Substitutions in a helical minibinder against an archaeal MobB protein

The target was molybdopterin-guanine dinucleotide biosynthesis protein B (MobB) from a Thorarchaeota archaeon, possibly just one domain of it. Its binding site spanned two helices and neighbouring loops, with hydrophobic patches flanked by charged residues.

Target sequence: MRVFSVSGFSGTGKTTLMEAIVREILSQGYAVITVKSSQHDPKEEEGTDTWKHQLAGAIESIFYGPSNKEKSLKEIVGNSVSDFLIVEGMKTSPIPKFWCIGNSPLGDTIPTQVLAIISWDSGKVENKYGIPILEPENIDQIVSIIIKEAIELDKLNL

Starting binder, 78 residues: QVKKLKEEEEKLEEEIAKLIKELKEIAIRIRSAKSEAERRRLRRQFRKIVEKFIEAVEKAERLEKKRKAYEAAELLNQ

Here is the predicted structure of the unmutated complex.
């Protein structure tokens, strides 16, 4: 099972991009599961994010927060069977990832293992890191990067 | 109108849940497949269920938009 992350600050369109990614992976004939990582256990309203992933086509969606933070990512995934695992969050991990910035300018630093910046207006983003700058509607290219660059979960100590 | 749309959405949600369960089961069988020929057959089955799932979700999304439009119109008229 190969893993990739969609990271970014709150309000940068991560959940909407996750839904599009999941739908495209599924449409290409791959099974996909999701994990949402959060600093807080879900409120009723926040619980709808995992349901949105399942409506997009995730065969399983799991919440990873303070109530199960003592477990590793491998432990919370458990015996789940899938081609891909897409994580919403875990920005400080070594998981290969997208960095979502919404309409914000690109900051002075970005997380490690960022393979592309996802901006709502890529033309306004200075390309100071030399990596692709994409928009959410570039879903074919976005998923192509995931399929090529996602790594085996077993190769990570998460 | 709103009630009828909610009932149709509920039926699709049940169908979507069933299709997700079928996709999980096929994914397990693909992992356990002993030959490439068996794996290819299972992948074809997976894709057929994917087509049904996408159709059901797209229909549910259309019904939700329609229902919300009716709900908004009703609120403005009351």
């Amino acid at each position: 099972m190969r893993v990739f992350s969609v990271s970014g600050f709150s309000g940068t369109g991560k959940t909407t991009l996750m839904e599009a990614i999941v739908r495209e992976i599924l449409s290409q004939g791959y099974a996909v599961i999701t994990v949402k990582s959060s600093q807080h256990d879900p409120k009723e309203e926040e619980g709808t994010d995992t349901w949105k992933h399942q409506l997009a086509g995730a065969i399983e969606s799991i919440f990873y927060g303070p109530s199960n933070k003592e477990k590793s990512l491998k432990e919370i995934v458990g015996n789940s069977v899938s081609d891909f695992l897409i994580v919403e969050g875990m920005k400080t991990s070594p998981i290969p990832k997208f960095w979502c910035i919404g309409n914000s300018p690109l900051g002075d630093t970005i997380p490690t293992q960022v393979l592309a910046i996802i901006s709502w207006d890529s033309g306004k983003v200075e390309n100071k890191y030399g990596i692709p700058i994409l928009e959410p509607e570039n879903i074919d290219q976005i998923v192509s990067i995931i399929i090529k660059e996602a790594i085996e979960l077993d190769k990570l100590n998460l | 109108q709103v009630k009828k749309l909610k009932e149709e959405e509920e039926k699709l949600e049940e169908e979507i849940a069933k299709l997700i369960k079928e996709l999980k089961e096929i994914a397990i069988r693909i992992r356990s497949a002993k030959s490439e020929a068996e794996r290819r057959r299972l992948r074809r089955q997976f894709r057929k269920i994917v087509e049904k799932f996408i159709e059901a979700v797209e229909k549910a999304e259309r019904l939700e938009k329609k229902r919300k439009a009716y709900e908004a119109a009703e609120l403005l008229n009351q």

All structures and binding effects described here were computed, and none was measured.

At the start, the binder's first helix lay against target Gln54, Leu55, Ile59 and Val81. Its second helix covered target Leu26 and the Gly29 to Ala31 loop, with salt bridges to target Arg23 and Asp83. Each mutant was made from the current lead, initially this design, and compared with it. All substitutions were in the binder.

Mutant 1 combined p.Lys24Tyr and p.Arg47Lys and was predicted to be deleterious. On the first helix, Tyr24 kept the lysine's contact with target Ile59 and added Val81. On the second, Lys47 sat more firmly against target Gln28 and Gly29. However, binder Phe53 lost target Leu26 and Ala56, so the local gains may have cost hydrophobic packing elsewhere.

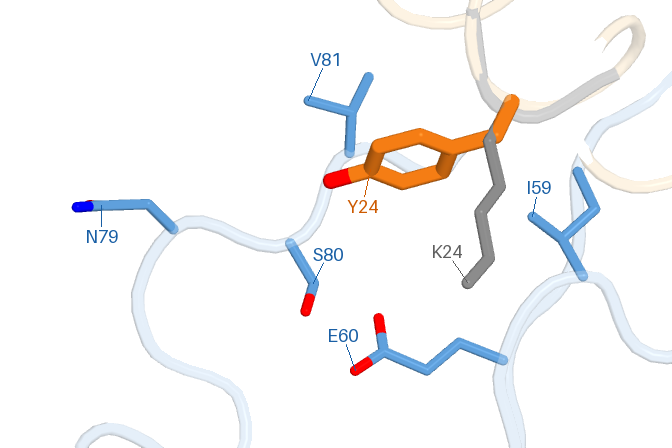
The p.Lys24Tyr substitution near target Ile59 and Val81, with the old side chain gray, the new one orange and target residues blue. The close-ups each come from a single predicted structure, whose polar contacts are dashed; the discussion ignores those that don't recur across predictions.

Mutant 2, with p.Ile16Val and p.Lys24Glu, was also predicted to be deleterious. Binder Ile16 had rested on target Leu55, which the shorter valine no longer held. Glu24 still touched target Ile59 but put a negative charge near target Glu60. Either lost packing or repulsion could have been responsible.

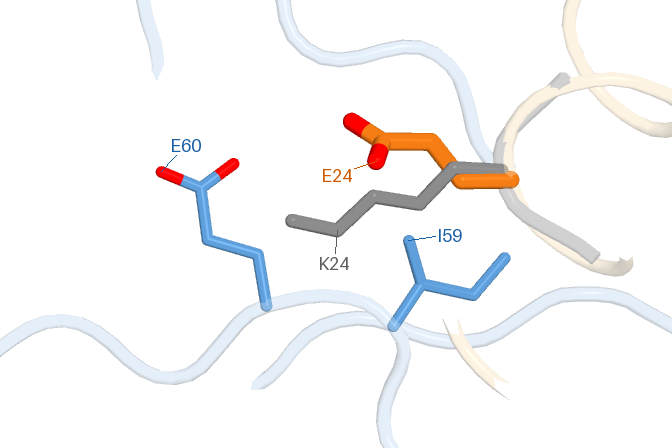
The p.Lys24Glu substitution beside target Ile59 and Glu60.

Mutant 3 carried p.Leu23Ser and p.Ala27His, and the predicted effect was strongly deleterious. No reliable bound structure emerged. Both original first-helix residues had grazed the target, Leu23 at Leu26 and Ile59, and Ala27 at Ala31, Ile59 and Val81. That nonpolar surface plausibly suited neither a small hydroxyl nor a bulky polar ring.

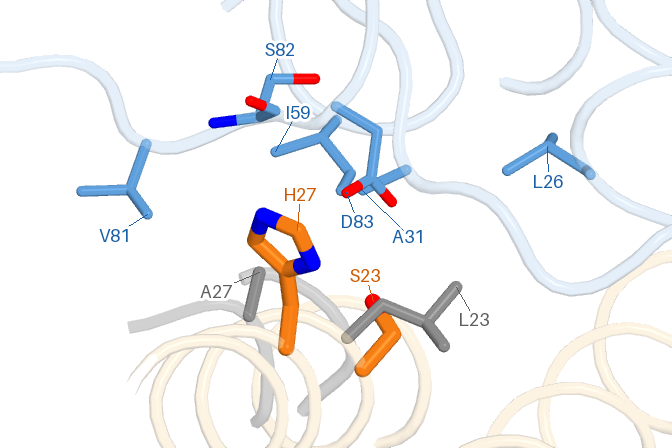
The p.Leu23Ser and p.Ala27His substitutions among target Leu26, Ala31, Ile59 and Val81.

Mutant 4 paired p.Lys11Glu with p.Val57Ile, a combination predicted to be deleterious. Binder position 11 had no stable target contact either way. On the second helix, isoleucine firmed up valine's faint contact with target Leu55, while binder Ile20 lost target Gln54 and binder Phe53 lost target Ala56. The contacts did not show which substitution was costly.

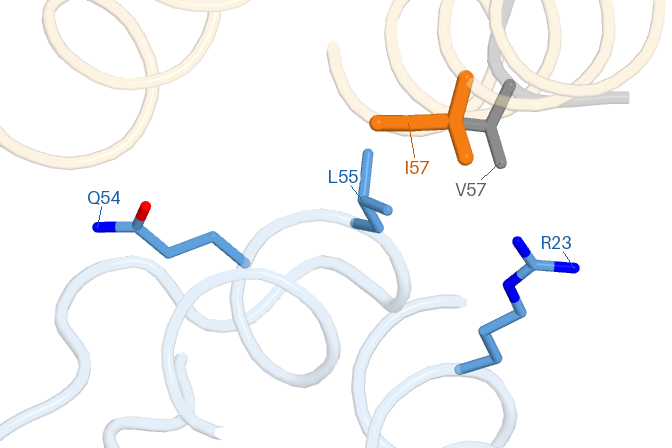
The p.Val57Ile substitution near target Arg23, Gln54 and Leu55.

Mutant 5 introduced p.Lys24Tyr and p.Phe46His. It was predicted to be severely deleterious, and its placement on the target was uncertain. Binder Phe46 had covered target Leu26, Gly29, Tyr30 and Ala31, a patch where a smaller, more polar ring would bury less hydrophobic surface. Tyr24 had been milder in mutant 1, which cast suspicion on the histidine without isolating it.

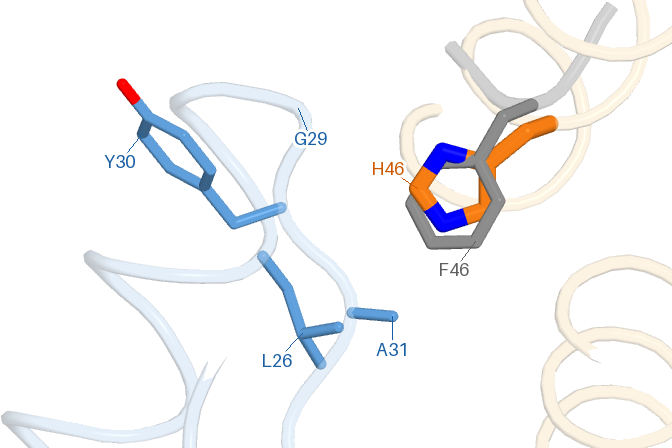
The p.Phe46His substitution at target Leu26, Gly29, Tyr30 and Ala31.

Mutant 6, carrying p.Arg31Val and p.Val57Glu, was predicted to be highly deleterious and gave no trustworthy complex. Binder Arg31, late in the first helix, had lain on target Val81 and hydrogen-bonded to the Ser82 backbone, a bond beyond valine's side chain. Glu57 would also have brought a charge up to hydrophobic target Leu55.

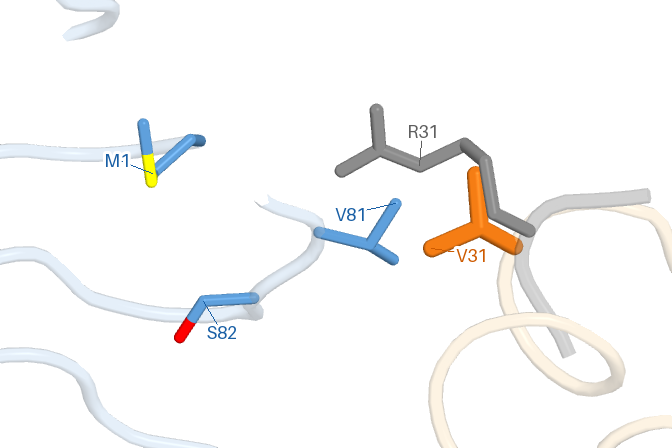
The p.Arg31Val substitution beside target Val81 and Ser82.

Mutant 7 tested p.Arg31Lys with p.Phe53Tyr, and the prediction was deleterious. Lys31 stayed on target Val81 but dropped the bond to Ser82. Tyr53, midway along the second helix, kept target Gly57 and hydrogen-bonded to the Gln54 backbone, yet gave up phenylalanine's contacts with Leu26 and Ala56. The new bond apparently did not repay these losses.

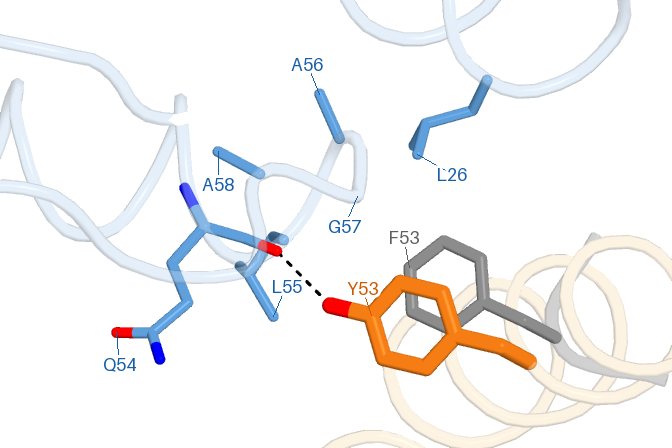
The p.Phe53Tyr substitution near target Leu26, Gln54, Ala56 and Gly57.

Mutant 8 had p.Arg43Glu and p.Arg47Asp, together predicted to be strongly deleterious. The binder found no convincing position. Its Arg43, early in the second helix, had formed a salt bridge with target Asp83 and a hydrogen bond to the Gly29 backbone, while Arg47 brushed the same loop. Carboxylates would be expected to repel both the aspartate and backbone carbonyls.

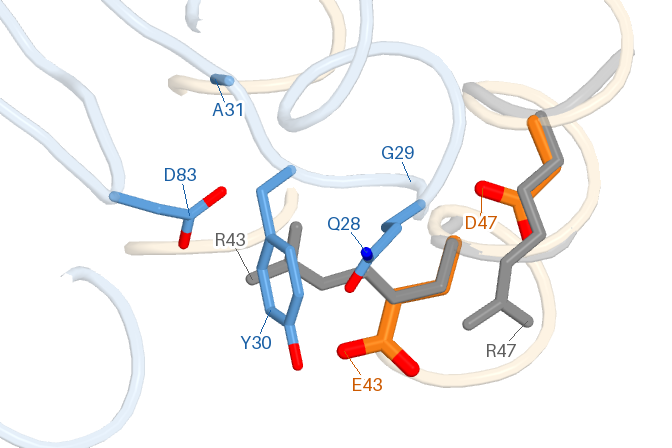
The p.Arg43Glu and p.Arg47Asp substitutions laid onto the earlier design's pose, near target Gln28, Gly29 and Asp83.

Mutant 9 brought together p.Ile20His and p.Arg47Asn and was predicted to be markedly deleterious. Binder Ile20 had nestled against target Gln54 and Ile59, whereas histidine hydrogen-bonded to the Ala58 backbone instead. Asn47 only skimmed target Gly29. As in mutant 7, trading nonpolar packing for a backbone bond looked like a poor exchange.

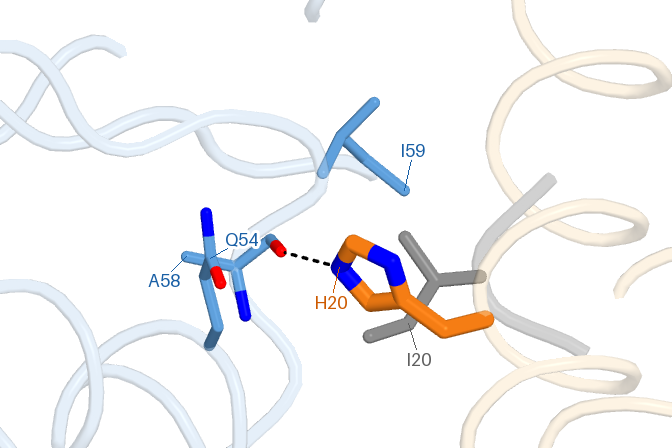
The p.Ile20His substitution among target Gln54, Ala58 and Ile59.

Mutant 10 contained p.Arg43His and p.Glu61Phe. A large deleterious effect was predicted, with no dependable binding geometry. Binder Arg43 had paired with target Asp83, and binder Glu61, farther along the second helix, with target Arg23. A short, mostly uncharged histidine and a nonpolar phenylalanine were unlikely to replace those salt bridges.

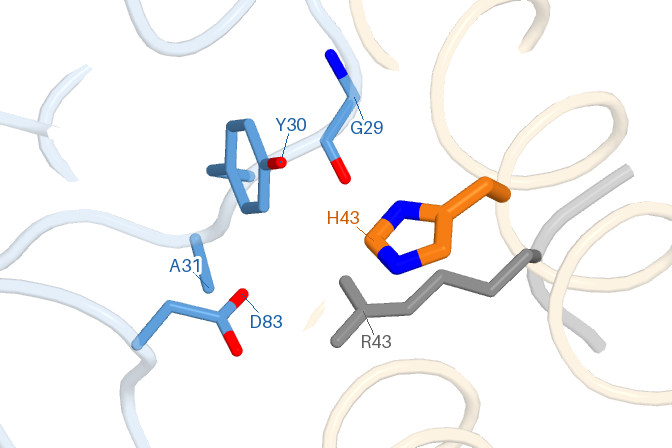
The p.Arg43His substitution near target Gly29, Tyr30 and Asp83.

Mutant 11, with p.Phe46Tyr and p.Glu61Asp, was predicted to be severely deleterious and likewise lacked a credible complex. Though both changes were conservative, tyrosine added a hydroxyl where phenylalanine had fitted against target Leu26 and the adjoining loop. Aspartate kept its charge but may have been too short to reach target Arg23.

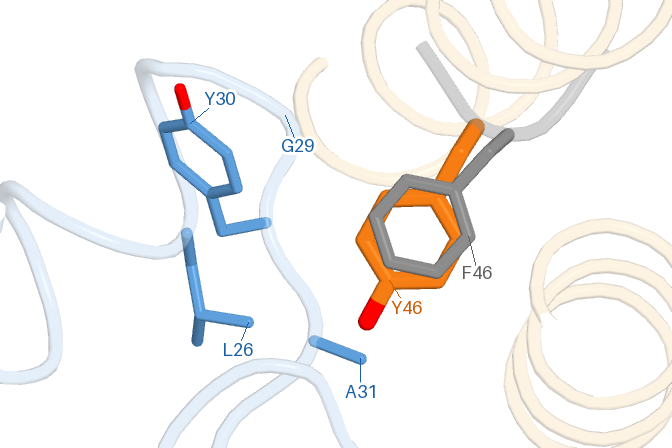
The p.Phe46Tyr substitution at target Leu26, Gly29, Tyr30 and Ala31.

Mutant 12 joined p.Ile28Trp to p.Glu58Asp and came out deleterious in the prediction. On the first helix, Trp28 touched only target Val81, as isoleucine had, and position 58 stayed off the interface. Binder Ile20 lost target Gln54, and binder Phe53 lost target Ala56 and Gly57, suggesting that the extra bulk disturbed the fit.

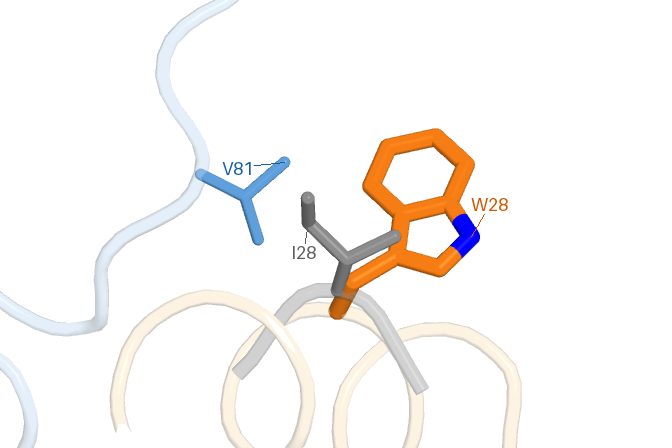
The p.Ile28Trp substitution beside target Val81.

Mutant 13 carried p.Ile16Leu and p.Lys24Arg and was predicted to be neutral, so the starting design remained the current lead. Leu16 held target Leu55 more loosely than isoleucine, while Arg24 kept the contact with target Ile59 and added a hydrogen bond to its backbone. Both may have been tolerated, or their effects may have cancelled.

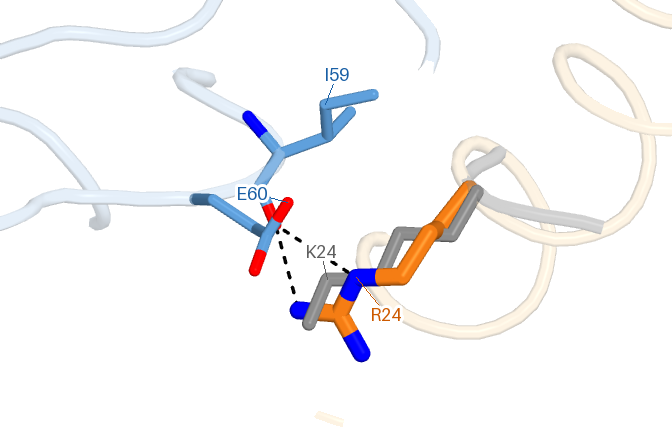
The p.Lys24Arg substitution beside target Ile59 and Glu60.

Mutant 14 combined p.Glu13Arg and p.Phe53Trp. It was predicted to be beneficial and became the current lead. Glu13 had made no lasting target contact, but Arg13 lay against target Trp51, whose aromatic face suits a long cationic side chain. Trp53 retained target Leu26, Ala56 and Gly57, unlike the earlier tyrosine, and also reached Arg23. Broader packing probably outweighed the loss of binder Arg43's bond to target Gly29, though neither substitution was tested alone.

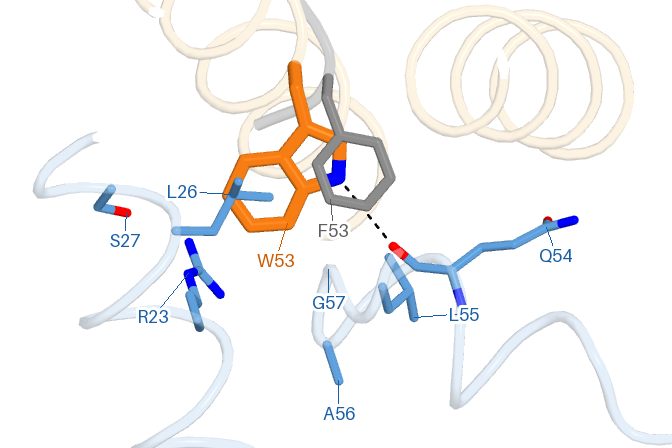
The p.Phe53Trp substitution among target Arg23, Leu26, Ala56 and Gly57.

Mutant 15 added p.Val57Ile and p.Ala60Gly, which were predicted to be beneficial and were carried forward in the new current lead. Ile57 extended valine's contact with target Leu55 to Gln54. Ala60 had not engaged the target, whereas the Gly60 backbone hydrogen-bonded to target Trp51. Binder Glu9 and Leu12 also closed on that ring, although binder Lys24 lost a salt bridge to target Glu60. Removing a methyl group may have made room for Trp51. Since Ile57 had also appeared in the deleterious mutant 4, context seemed to matter.

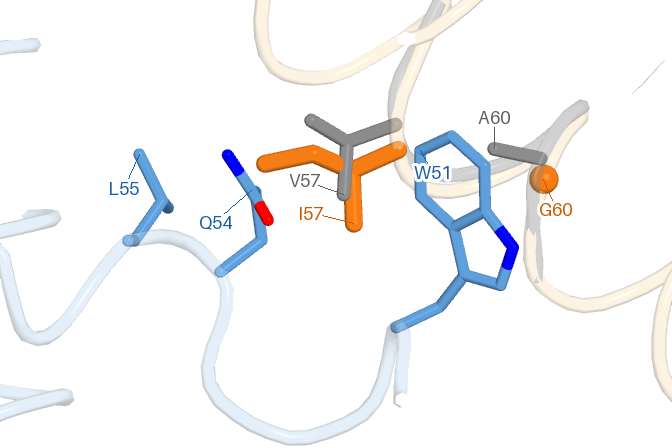
The p.Val57Ile and p.Ala60Gly substitutions near target Trp51, Gln54 and Leu55, with the old binder laid onto the new pose.

Mutant 16 introduced p.Ile54Gln and p.Leu75Ala, with a strongly deleterious predicted result. Binder Ile54, on the second helix, had leaned on target Arg23, but glutamine hydrogen-bonded to Ser27 instead. Position 75 remained away from the target. The binder shifted, and its Glu9 and Leu12 let go of target Trp51, which could account for the size of the drop.

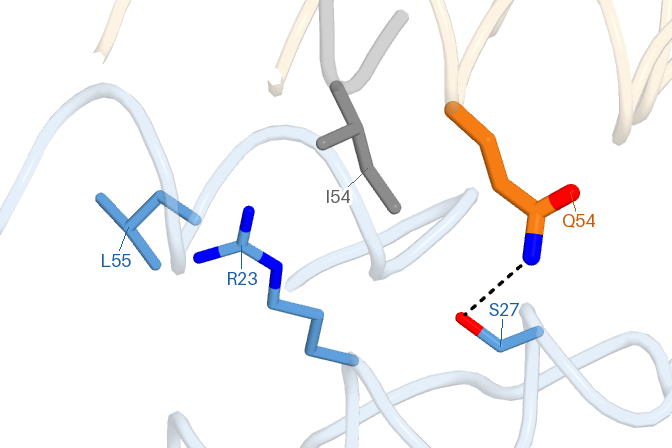
The p.Ile54Gln substitution near target Arg23, Ser27 and Leu55.

Mutant 17 paired p.Ile16Thr with p.Phe46Tyr and was predicted to be highly deleterious. Binder Ile16 had by now been packing against target Trp51, and threonine exchanged this for a hydrogen bond to target Gln54. Binder Glu9 also lost its packing on the ring. Tyr46 touched the same target residues as phenylalanine, so any penalty from its hydroxyl was not evident in the contacts.

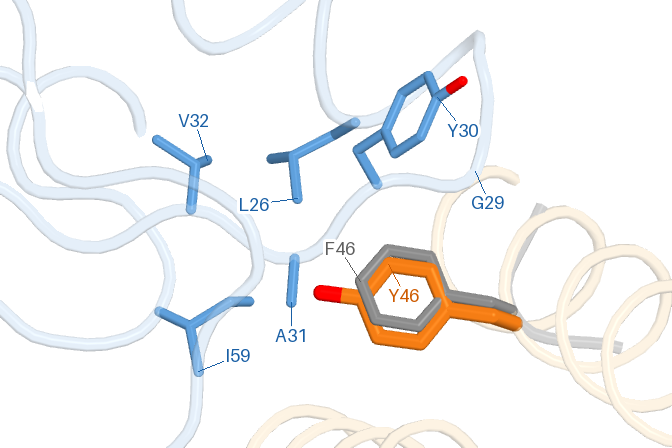
The p.Phe46Tyr substitution against target Leu26, Gly29, Tyr30 and Ala31.

The best design overall was mutant 15, carrying p.Glu13Arg, p.Phe53Trp, p.Val57Ile and p.Ala60Gly. It was predicted to be far better than the start, with a confidently modelled interface.

Final binder: QVKKLKEEEEKLREEIAKLIKELKEIAIRIRSAKSEAERRRLRRQFRKIVEKWIEAIEKGERLEKKRKAYEAAELLNQ

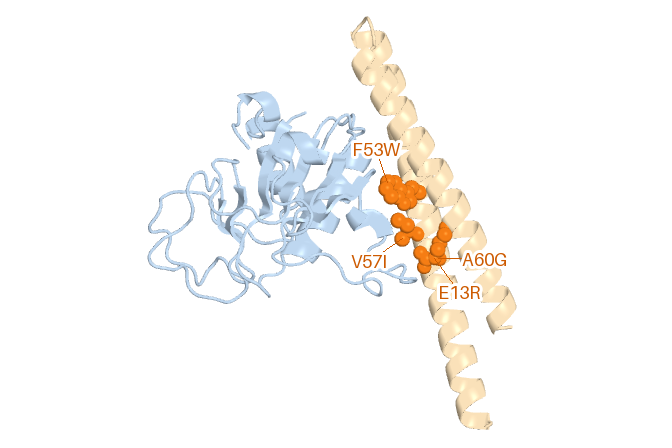
The final complex, with the target pale blue, the binder pale orange and side chains that differ from the start as orange spheres.

For this target, the predictions favored a hydrophobic centre on the binder: phenylalanine at 46 over target Leu26 and the Gly29 to Ala31 loop, and tryptophan at 53 against target Leu26, Leu55, Ala58 and Ile59. Aliphatic side chains surrounded it, with binder Ile20 and Leu23 on target Ile59, Ile28 on Val81, Val50 on Leu26, Ile54 on Arg23 and Ile57 on Leu55.

They also favored enclosing target Trp51 with binder Glu9, Leu12, Arg13, Ile16, Glu61 and Glu64, with glycine at 60 offering its backbone. Toward the other end, long basic side chains suited the binder: Arg43 for target Asp83, Arg47 along target Ser27 to Gly29, Arg31 on target Val81, and lysine or arginine at 24 on target Ile59.

Because substitutions came in pairs, individual assignments remained inferences. Still, the predictions argued against histidine or tyrosine at binder position 46, acids at 24, 43, 47 or 57, shorter side chains at 16, and giving up hydrophobic packing for a hydrogen bond at 16, 20, 53 or 54.